# Designing a minibinder against a DUF6194 domain-containing protein

A tyrosine on a loop is the landmark of this site on the target, a DUF6194 domain-containing protein. A leucine lies beside it, and the wider surface includes proline-bearing loops, acidic side chains and a cluster of arginines on a helix. The binder is an 88-residue minibinder that approaches mainly through its first and third helices.

Target sequence: MSMEQIIATVRGFDGALVFVPEPGDGFPEIAWGDAFFYYAPDGGMPQNVQPYGTIVTKDCPDDATSDLDPPGRRRVNIHVDRPTFRELTGEDPHGVGRPHDHAAADRVMPHPVYGALGWVSVVNPGDRTTDTVMRLLLDAHNAARRRYERRHGPARPEGDDCRYSR

Starting binder sequence: GYNVDFDEVYGAVWIVYFLHAYGPYLDEKQLEEIKQMAINAYKVLKKAIKELENDEEYKAAVKVFKRDAKIAGKLLKEYFGIDVKDLN

In silico complex, binder last:
């Protein structure tokens, strides 16, 4: 499953905002080619709110165990609830501590740093994980929508006024 | 206590991650825009640690919050000259 296919899927979710920094966006070069997924029905980048999913394409100084610097490697990170985390990994997020090969492709595992906070990761989703990744992204989107609605009330339906919802 | 707003805490973790990963590449205007958010993120993490430090169920999460609070303190000093001892 390509990064473009994942992004296209998320863009189809009602109220989703996909931010992909590119040259000229005022974001630094290290951020180019990554993706950040938000529920943002008003179309504006949320302040002080985590994305519900990300795609990272480069190793970071304190998050480098997935070996992402070689071309074509990327890691999809998805925030999931505690029961789902246990189902996928066999571990409780609050008891995460088993060693993992974080560079292994096409396997769902705890995020190398943020597993204890309910993040799972998949390097280069393929035949084993594509359907799971798509389901988890929709679930994470719906969870983000519920958090938004607790703070703001239900969002207006898409197309109520296109100029303000994008 | 367990009076922790996890949405707020996860937002704080995200701000610390963003500054940590992208900070070396931000210009002065971009750094200034994130400064207050970074200060607030540190305070949110410290509060969450205090509220959860005695709860065995959140032991692994508290380890991550402590990691990110330490990183936030270093970044606040590095980019803004702020010593976290002066924030309380």
């Amino acid at each position: 499953m390509s990064m473009e296919q994942i992004i296209a899927t998320v863009r189809g979710f009602d109220g989703a905002l996909v931010f992909v920094p590119e040259p000229g966006d005022g974001f630094p070069e290290i951020a180019w080619g990554d993706a950040f997924f938000y529920y943002a029905p008003d179309g504006g980048m949320p302040q002080n709110v985590q994305p519900y999913g990300t795609i990272v394409t480069k190793d970071c100084p304190d998050d480098a165990t997935s070996d992402l610097d070689p071309p074509g490697r990327r890691r999809v990170n998805i925030h999931v609830d505690r029961p789902t985390f246990r189902e996928l990994t066999g571990e409780d997020p609050h008891g995460v501590g088993r060693p993992h090969d974080h560079a292994a492709a096409d396997r769902v595992m705890p995020h190398p740093v943020y597993g204890a906070l309910g993040w799972v990761s998949v390097v280069n989703p393929g035949d084993r994980t594509t359907d799971t990744v798509m389901r988890l992204l929709l679930d994470a989107h719906n969870a983000a929508r519920r958090r938004y609605e607790r703070r703001h009330g239900p969002a207006r339906p898409e197309g109520d006024d296109c100029r303000y919802s994008r | 206590g367990y009076n922790v707003d996890f949405d707020e805490v996860y937002g704080a973790v995200w701000i610390v991650y963003f500054l940590h990963a992208y900070g070396p590449y931000l210009d002065e205007k971009q750094l200034e825009e994130i400064k207050q958010m970074a200060i607030n993120a540190y305070k949110v993490l410290k509060k969450a640690i205090k509220e959860l430090e005695n709860d065995e169920e959140y032991k692994a999460a508290v380890k991550v919050f402590k990691r990110d609070a330490k990183i936030a303190g270093k970044l606040l000093k590095e980019y803004f000259g702020i010593d976290v001892k002066d924030l309380n």

All structures here are predictions, and every effect on binding is computed from the modelled interface rather than measured. Each trial alters the running best, initially the starting design, and is compared with it.

## Trial 1: Y to K at position 10

With Y to K at position 10, in the binder's first helix, predicted binding is reduced. The tyrosine rests against target Q50, H79 and L117. Of these, the lysine keeps only Q50, to which its backbone also forms a hydrogen bond, and it brings a positive charge close to target R147. Lost ring packing and charge repulsion probably both contribute. The running best keeps Y10.

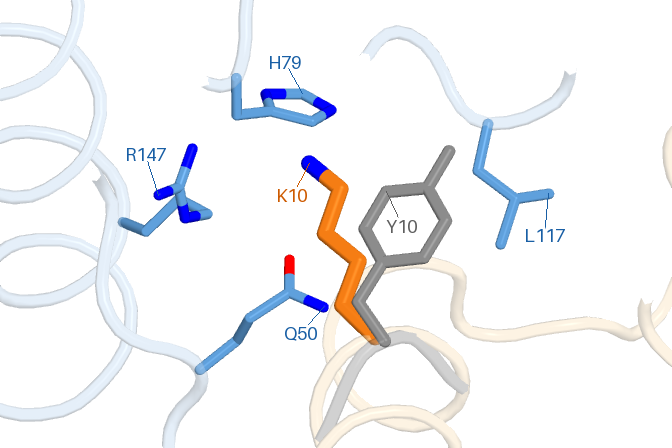
Y to K at position 10, with the old side chain in gray, the new one in orange and target Q50, H79, L117 and R147 in blue. These views use one predicted model apiece and draw its polar contacts as dashes; the discussion ignores those that don't recur across predictions.

## Trial 2: D to S at position 7, M to Q at position 37

Combining D to S at position 7 with M to Q at position 37 is predicted to impair binding. Binder D7, in the first helix, forms salt bridges with target R147, R150 and R151, whereas the short, neutral serine only grazes R147 and R151. Position 37, in the second helix, has marginal contact with target N48 before and after. The missing salt bridges are the likelier cause, although the trial does not separate the two substitutions. Neither is kept.

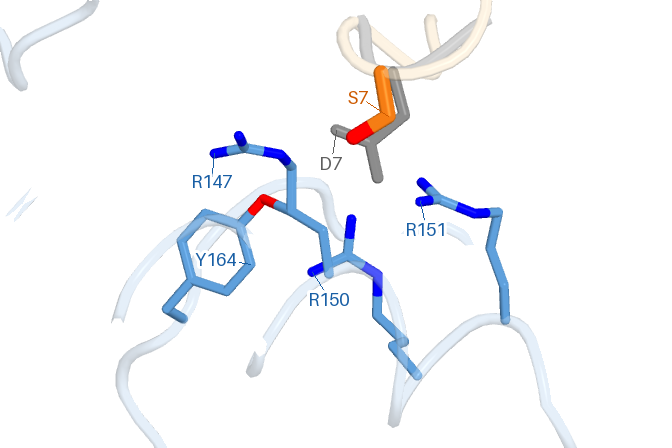
D to S at position 7, beside target R147, R150, R151 and Y164.

## Trial 3: F to Y at position 65

Predicted affinity falls with F to Y at position 65, in the binder's third helix. Both rings lie against target L117. Elsewhere, binder R67 gains a salt bridge with target D62, while binder L26 loses its contact with target P28. A hydroxyl may be unwelcome beside a nonpolar leucine, but the contacts give no clear explanation. F65 stays.

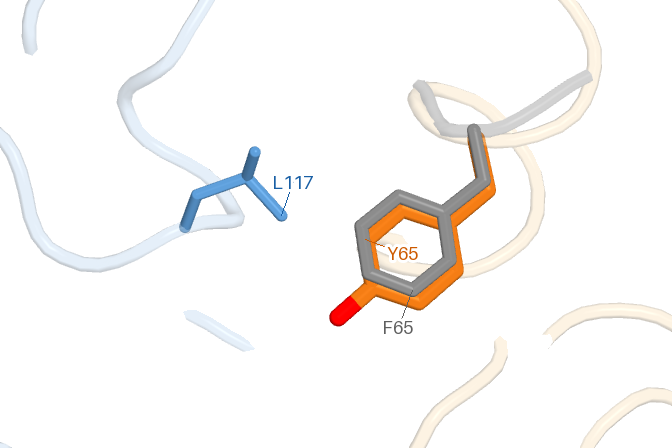
F to Y at position 65, next to target L117.

## Trial 4: H to K at position 20, V to K at position 64

The pairing of H to K at position 20 and V to K at position 64 is predicted to be severely damaging. In the running best, H20 of the first helix touches and hydrogen-bonds to target D62, and V64 of the third helix sits against target Y114 and L117. The variant cannot be placed reliably on the target, so its contacts are unknown. Putting a charge against that hydrophobic pair could be costly, but either lysine may be responsible. Both are dropped.

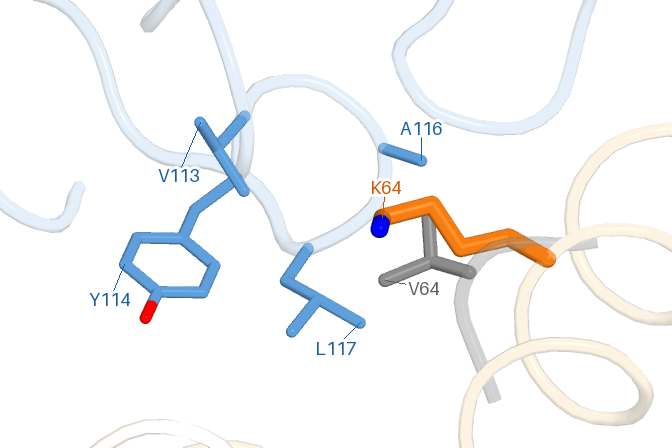
V to K at position 64, with target V113, Y114, A116 and L117.

## Trial 5: Y to F at position 10

After Y to F at position 10, predicted binding is essentially unchanged. Phenylalanine meets the same target residues as tyrosine: Q50, H79 and L117. Taken with the lysine of trial 1, this suggests that the aromatic ring does the useful work and the hydroxyl adds little. With no gain to carry forward, the running best retains Y10.

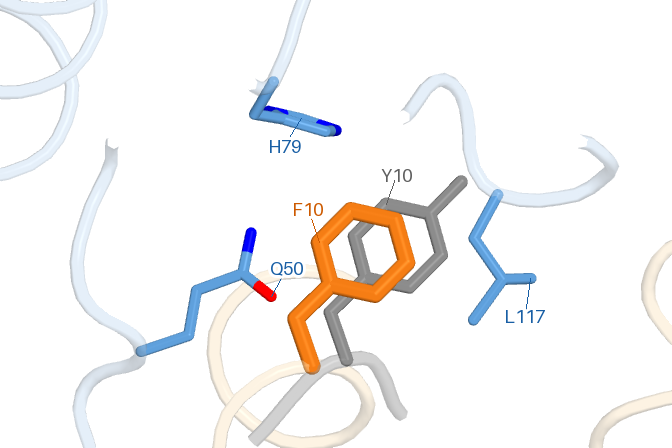
Y to F at position 10, among target Q50, H79 and L117.

## Trial 6: F to W at position 65

The substitution F to W at position 65 is predicted to impair binding. The larger ring still leans on target L117, but contacts shift around target R147, which loses its salt bridge to binder D7 and gains packing and a hydrogen bond with binder Y10. Since tyrosine and tryptophan both fare worse than phenylalanine, extra bulk or polarity here may disturb how the binder sits. F65 is retained.

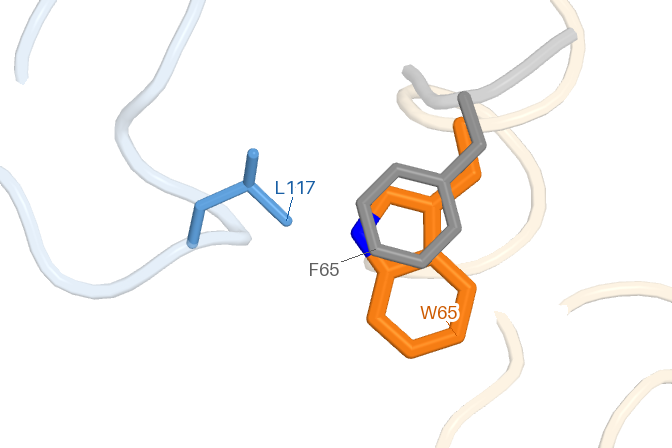
F to W at position 65, alongside target L117.

## Trial 7: V to M at position 13

With V to M at position 13, in the binder's first helix, predicted affinity falls. Methionine contacts target Y114 and L117 as valine does, but binder Y10, one helical turn away, no longer reaches target H79. The longer, more flexible side chain may fit less neatly than compact valine and nudge its neighbor. The substitution is not carried forward.

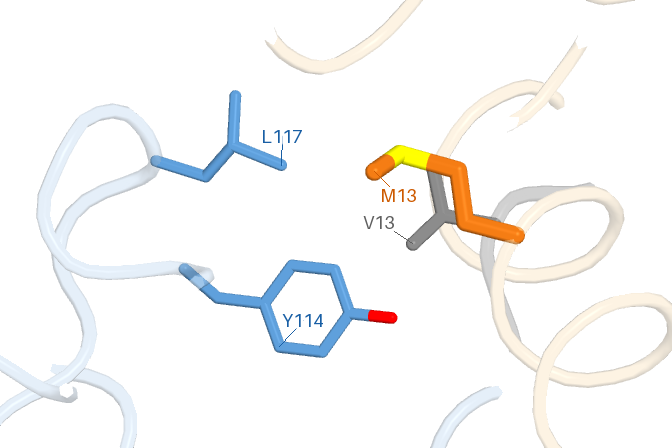
V to M at position 13, beside target Y114 and L117.

## Trial 8: D to E at position 7, W to F at position 14

Combining D to E at position 7 with W to F at position 14 is predicted to improve binding. Glutamate preserves the packing against target R147 and the salt bridges with R147, R150 and R151. Phenylalanine, also in the first helix, occupies the tryptophan's place against target F36, Q50 and P51. Farther away, binder E57 gains packing against target H94.

Both positions keep their partners, so the contacts alone do not explain the gain. A longer acid may reach the arginines more comfortably, or a smaller ring may fit better, but neither substitution can be credited alone. Both enter the running best.

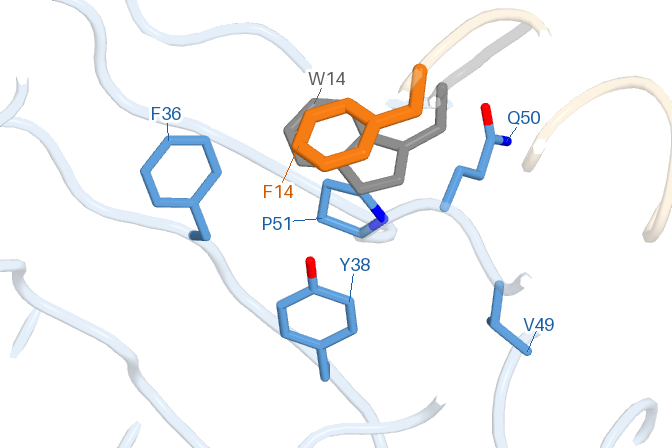
W to F at position 14, with target F36, Y38, V49, Q50 and P51.

## Trial 9: Y to W at position 10, V to I at position 13

When Y to W at position 10 accompanies V to I at position 13, predicted binding is greatly reduced. Tryptophan keeps target Q50 and L117 but loses H79, and isoleucine keeps target Y114 but loses L117. Both side chains grow, yet each reaches fewer partners, which suggests that the added bulk fits poorly on this face of the helix. Their separate effects are unknown, and Y10 and V13 remain.

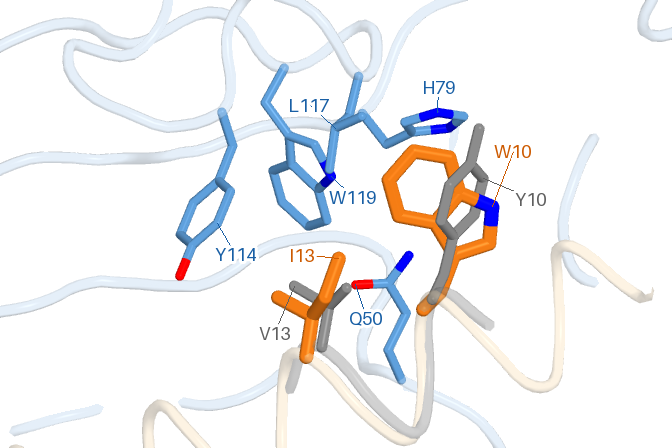
Y to W at position 10 and V to I at position 13, with target Q50, H79, Y114, L117 and W119.

## Trial 10: Y to H at position 22

Predicted affinity falls sharply with Y to H at position 22, late in the binder's first helix. Tyrosine lies against target P28, I30 and A31 and hydrogen-bonds to target D34. Histidine retains only I30 and A31. Although it can also form hydrogen bonds, it is shorter and probably cannot span the distance to the aspartate or cover as much nonpolar surface. Y22 is kept.

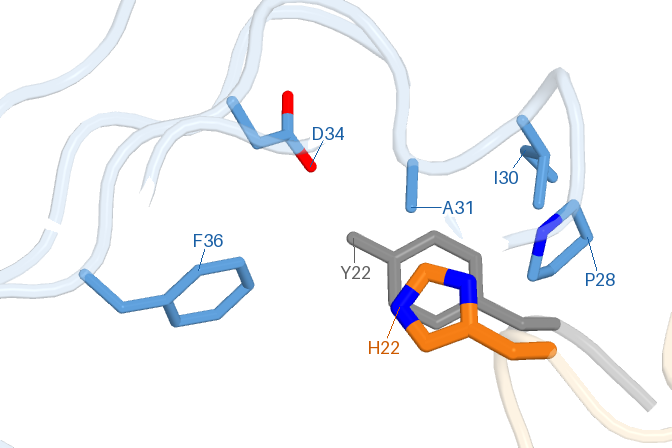
Y to H at position 22, near target P28, I30, A31, D34 and F36.

## Trial 11: A to P at position 60

The substitution A to P at position 60 is predicted to be advantageous. Proline sits against target H94 as alanine does, and nearby binder E57 gains a hydrogen bond to that histidine. Proline usually disrupts the middle of a helix but is often comfortable in the first turn, and this position lies at the start of the third helix. Its rigidity may help to present the preceding loop to the target. P60 joins E7 and F14 in the running best.

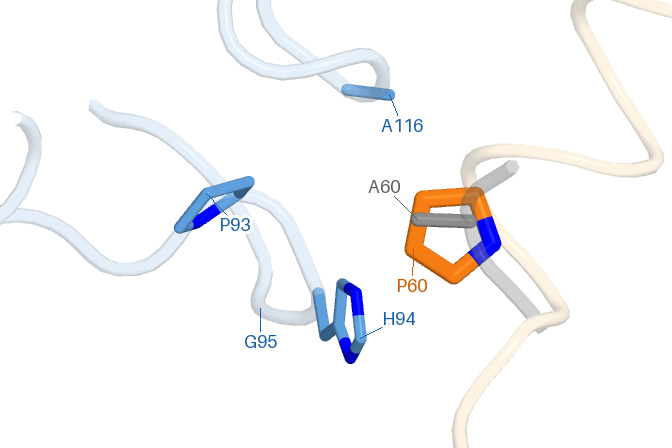
A to P at position 60, with target P93, H94, G95 and A116.

## Trial 12: D to N at position 5, V to L at position 64

Together, D to N at position 5 and V to L at position 64 are predicted to impair binding severely. Binder D5, in a loop, forms a salt bridge with target R151, while neutral asparagine finds no lasting partner. Leucine keeps target Y114 and L117 and adds V113. Around it, binder R67 exchanges target V113 for packing and a salt bridge with target D62, and binder H20 loses target P61 and D62. The lost charge, the rearrangement or both could account for the result. Neither substitution is adopted.

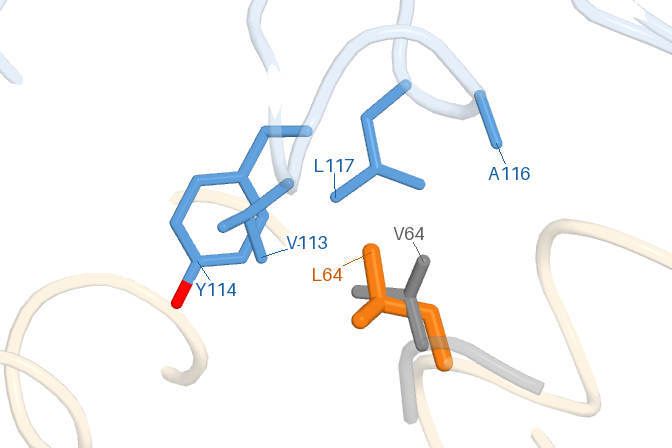
V to L at position 64, among target V113, Y114, A116 and L117.

## Trial 13: E to V at position 7

Predicted binding is reduced by E to V at position 7. In the current running best, the glutamate lies along target R147 and pairs with target R151. Valine only brushes these arginines and target N48, and the hydrogen bond from binder E57 to target H94 disappears. This single substitution supports what trial 2 suggests: the arginine cluster appears to favor an acidic partner. E7 stays.

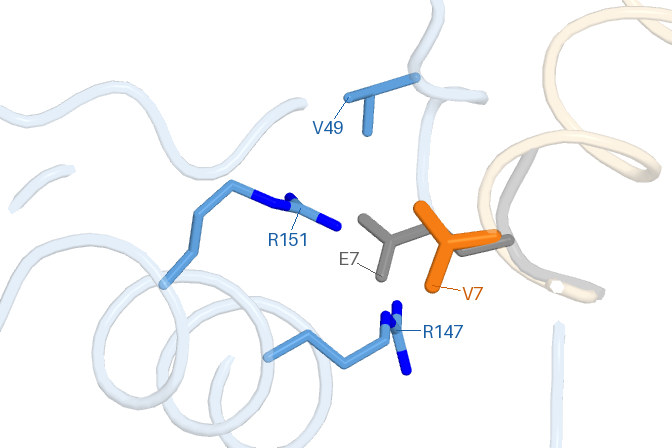
E to V at position 7, beside target V49, R147 and R151.

## Trial 14: G to Q at position 11

The substitution G to Q at position 11, in the binder's first helix, is predicted to be highly damaging. Glycine makes only glancing contact with target N48, V49 and Q50. Glutamine presses against N48 and V49 and hydrogen-bonds to the backbone of Q50, while binder E57 loses its hydrogen bond to target H94. More local contact need not mean a better fit: glycine's lack of a side chain may be what lets the helix settle beside this loop. G11 is retained.

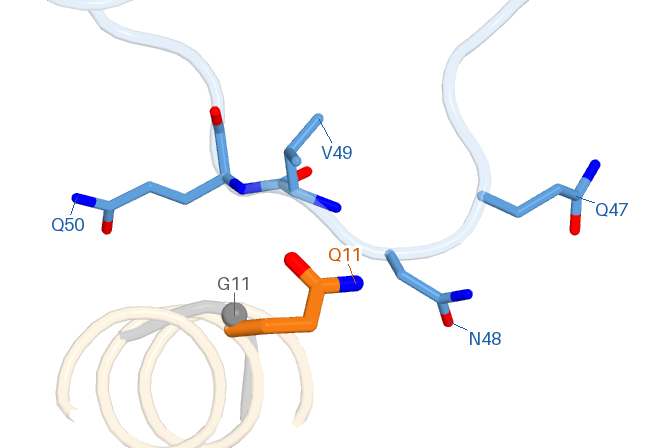
G to Q at position 11, next to target Q47, N48, V49 and Q50.

## Trial 15: H to R at position 20

With H to R at position 20, predicted affinity falls steeply. Histidine now rests on target P61 and D62, whereas arginine scarcely reaches those residues or target Y114. Binder Y22 gains contact with target I30, and binder E57 again loses its hydrogen bond to target H94. Arginine forms no salt bridge with the nearby aspartate, so the fit of a compact ring seems to matter more here than positive charge. H20 remains.

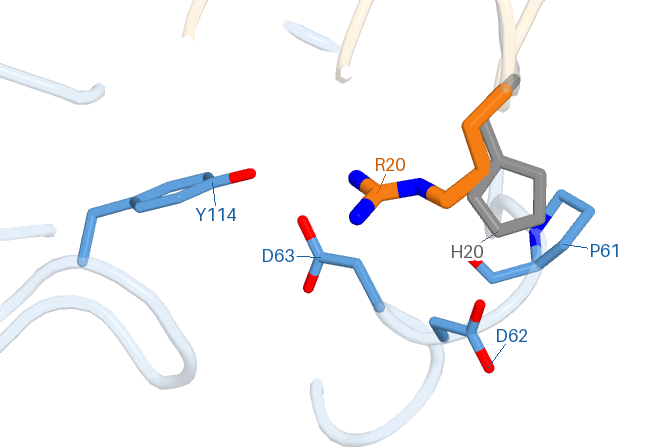
H to R at position 20, with target P61, D62, D63 and Y114.

## The resulting design

The best design overall is the one from trial 11, carrying D to E at position 7, W to F at position 14 and A to P at position 60. Its predicted binding is greatly improved over the start, and its interface is modelled with confidence.

Final binder sequence: GYNVDFEEVYGAVFIVYFLHAYGPYLDEKQLEEIKQMAINAYKVLKKAIKELENDEEYKPAVKVFKRDAKIAGKLLKEYFGIDVKDLN

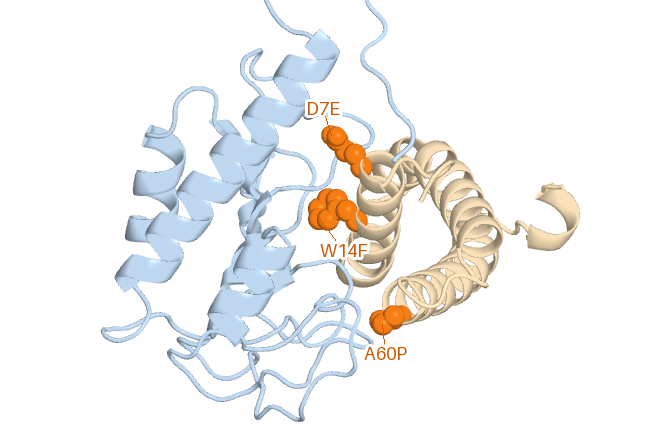
The whole final complex, with the target in pale blue, the binder in pale orange and the side chains that differ from the start as orange spheres.

## What this target wants from a binder

At the target's arginine cluster, the predictions favor acidic side chains. Binder D5 and E7 both pair with target R151 in the final model, and E7 also lies against R147. The evidence is firmer for position 7, since position 5 is never changed alone.

Along the first helix, they favor rings of the appropriate size. Binder position 10 takes tyrosine or phenylalanine against target Q50 and L117, and F14, tested only alongside E7, meets target F36, Q50 and P51. Binder H20 suits target P61 and D62, while binder Y22 hydrogen-bonds to target D34 and, in the final model, contacts W32 and F36.

Around target Y114 and L117, the favored binder residues are nonpolar V13, V64 and F65. Beside them, binder D68 hydrogen-bonds to target Y114 and binder R67 to the backbone of target D62, though neither is varied. Proline is preferred to alanine at binder position 60, where it joins E57 and Y58 around target H94, with E57 also bridging to target R82.

The predictions argue against removing the acid at position 7, placing long basic side chains at positions 10 or 20, shortening Y22, or adding bulk at positions 11, 13 or 65. Overall, they favor a close fit over larger side chains, even when the larger ones add contacts.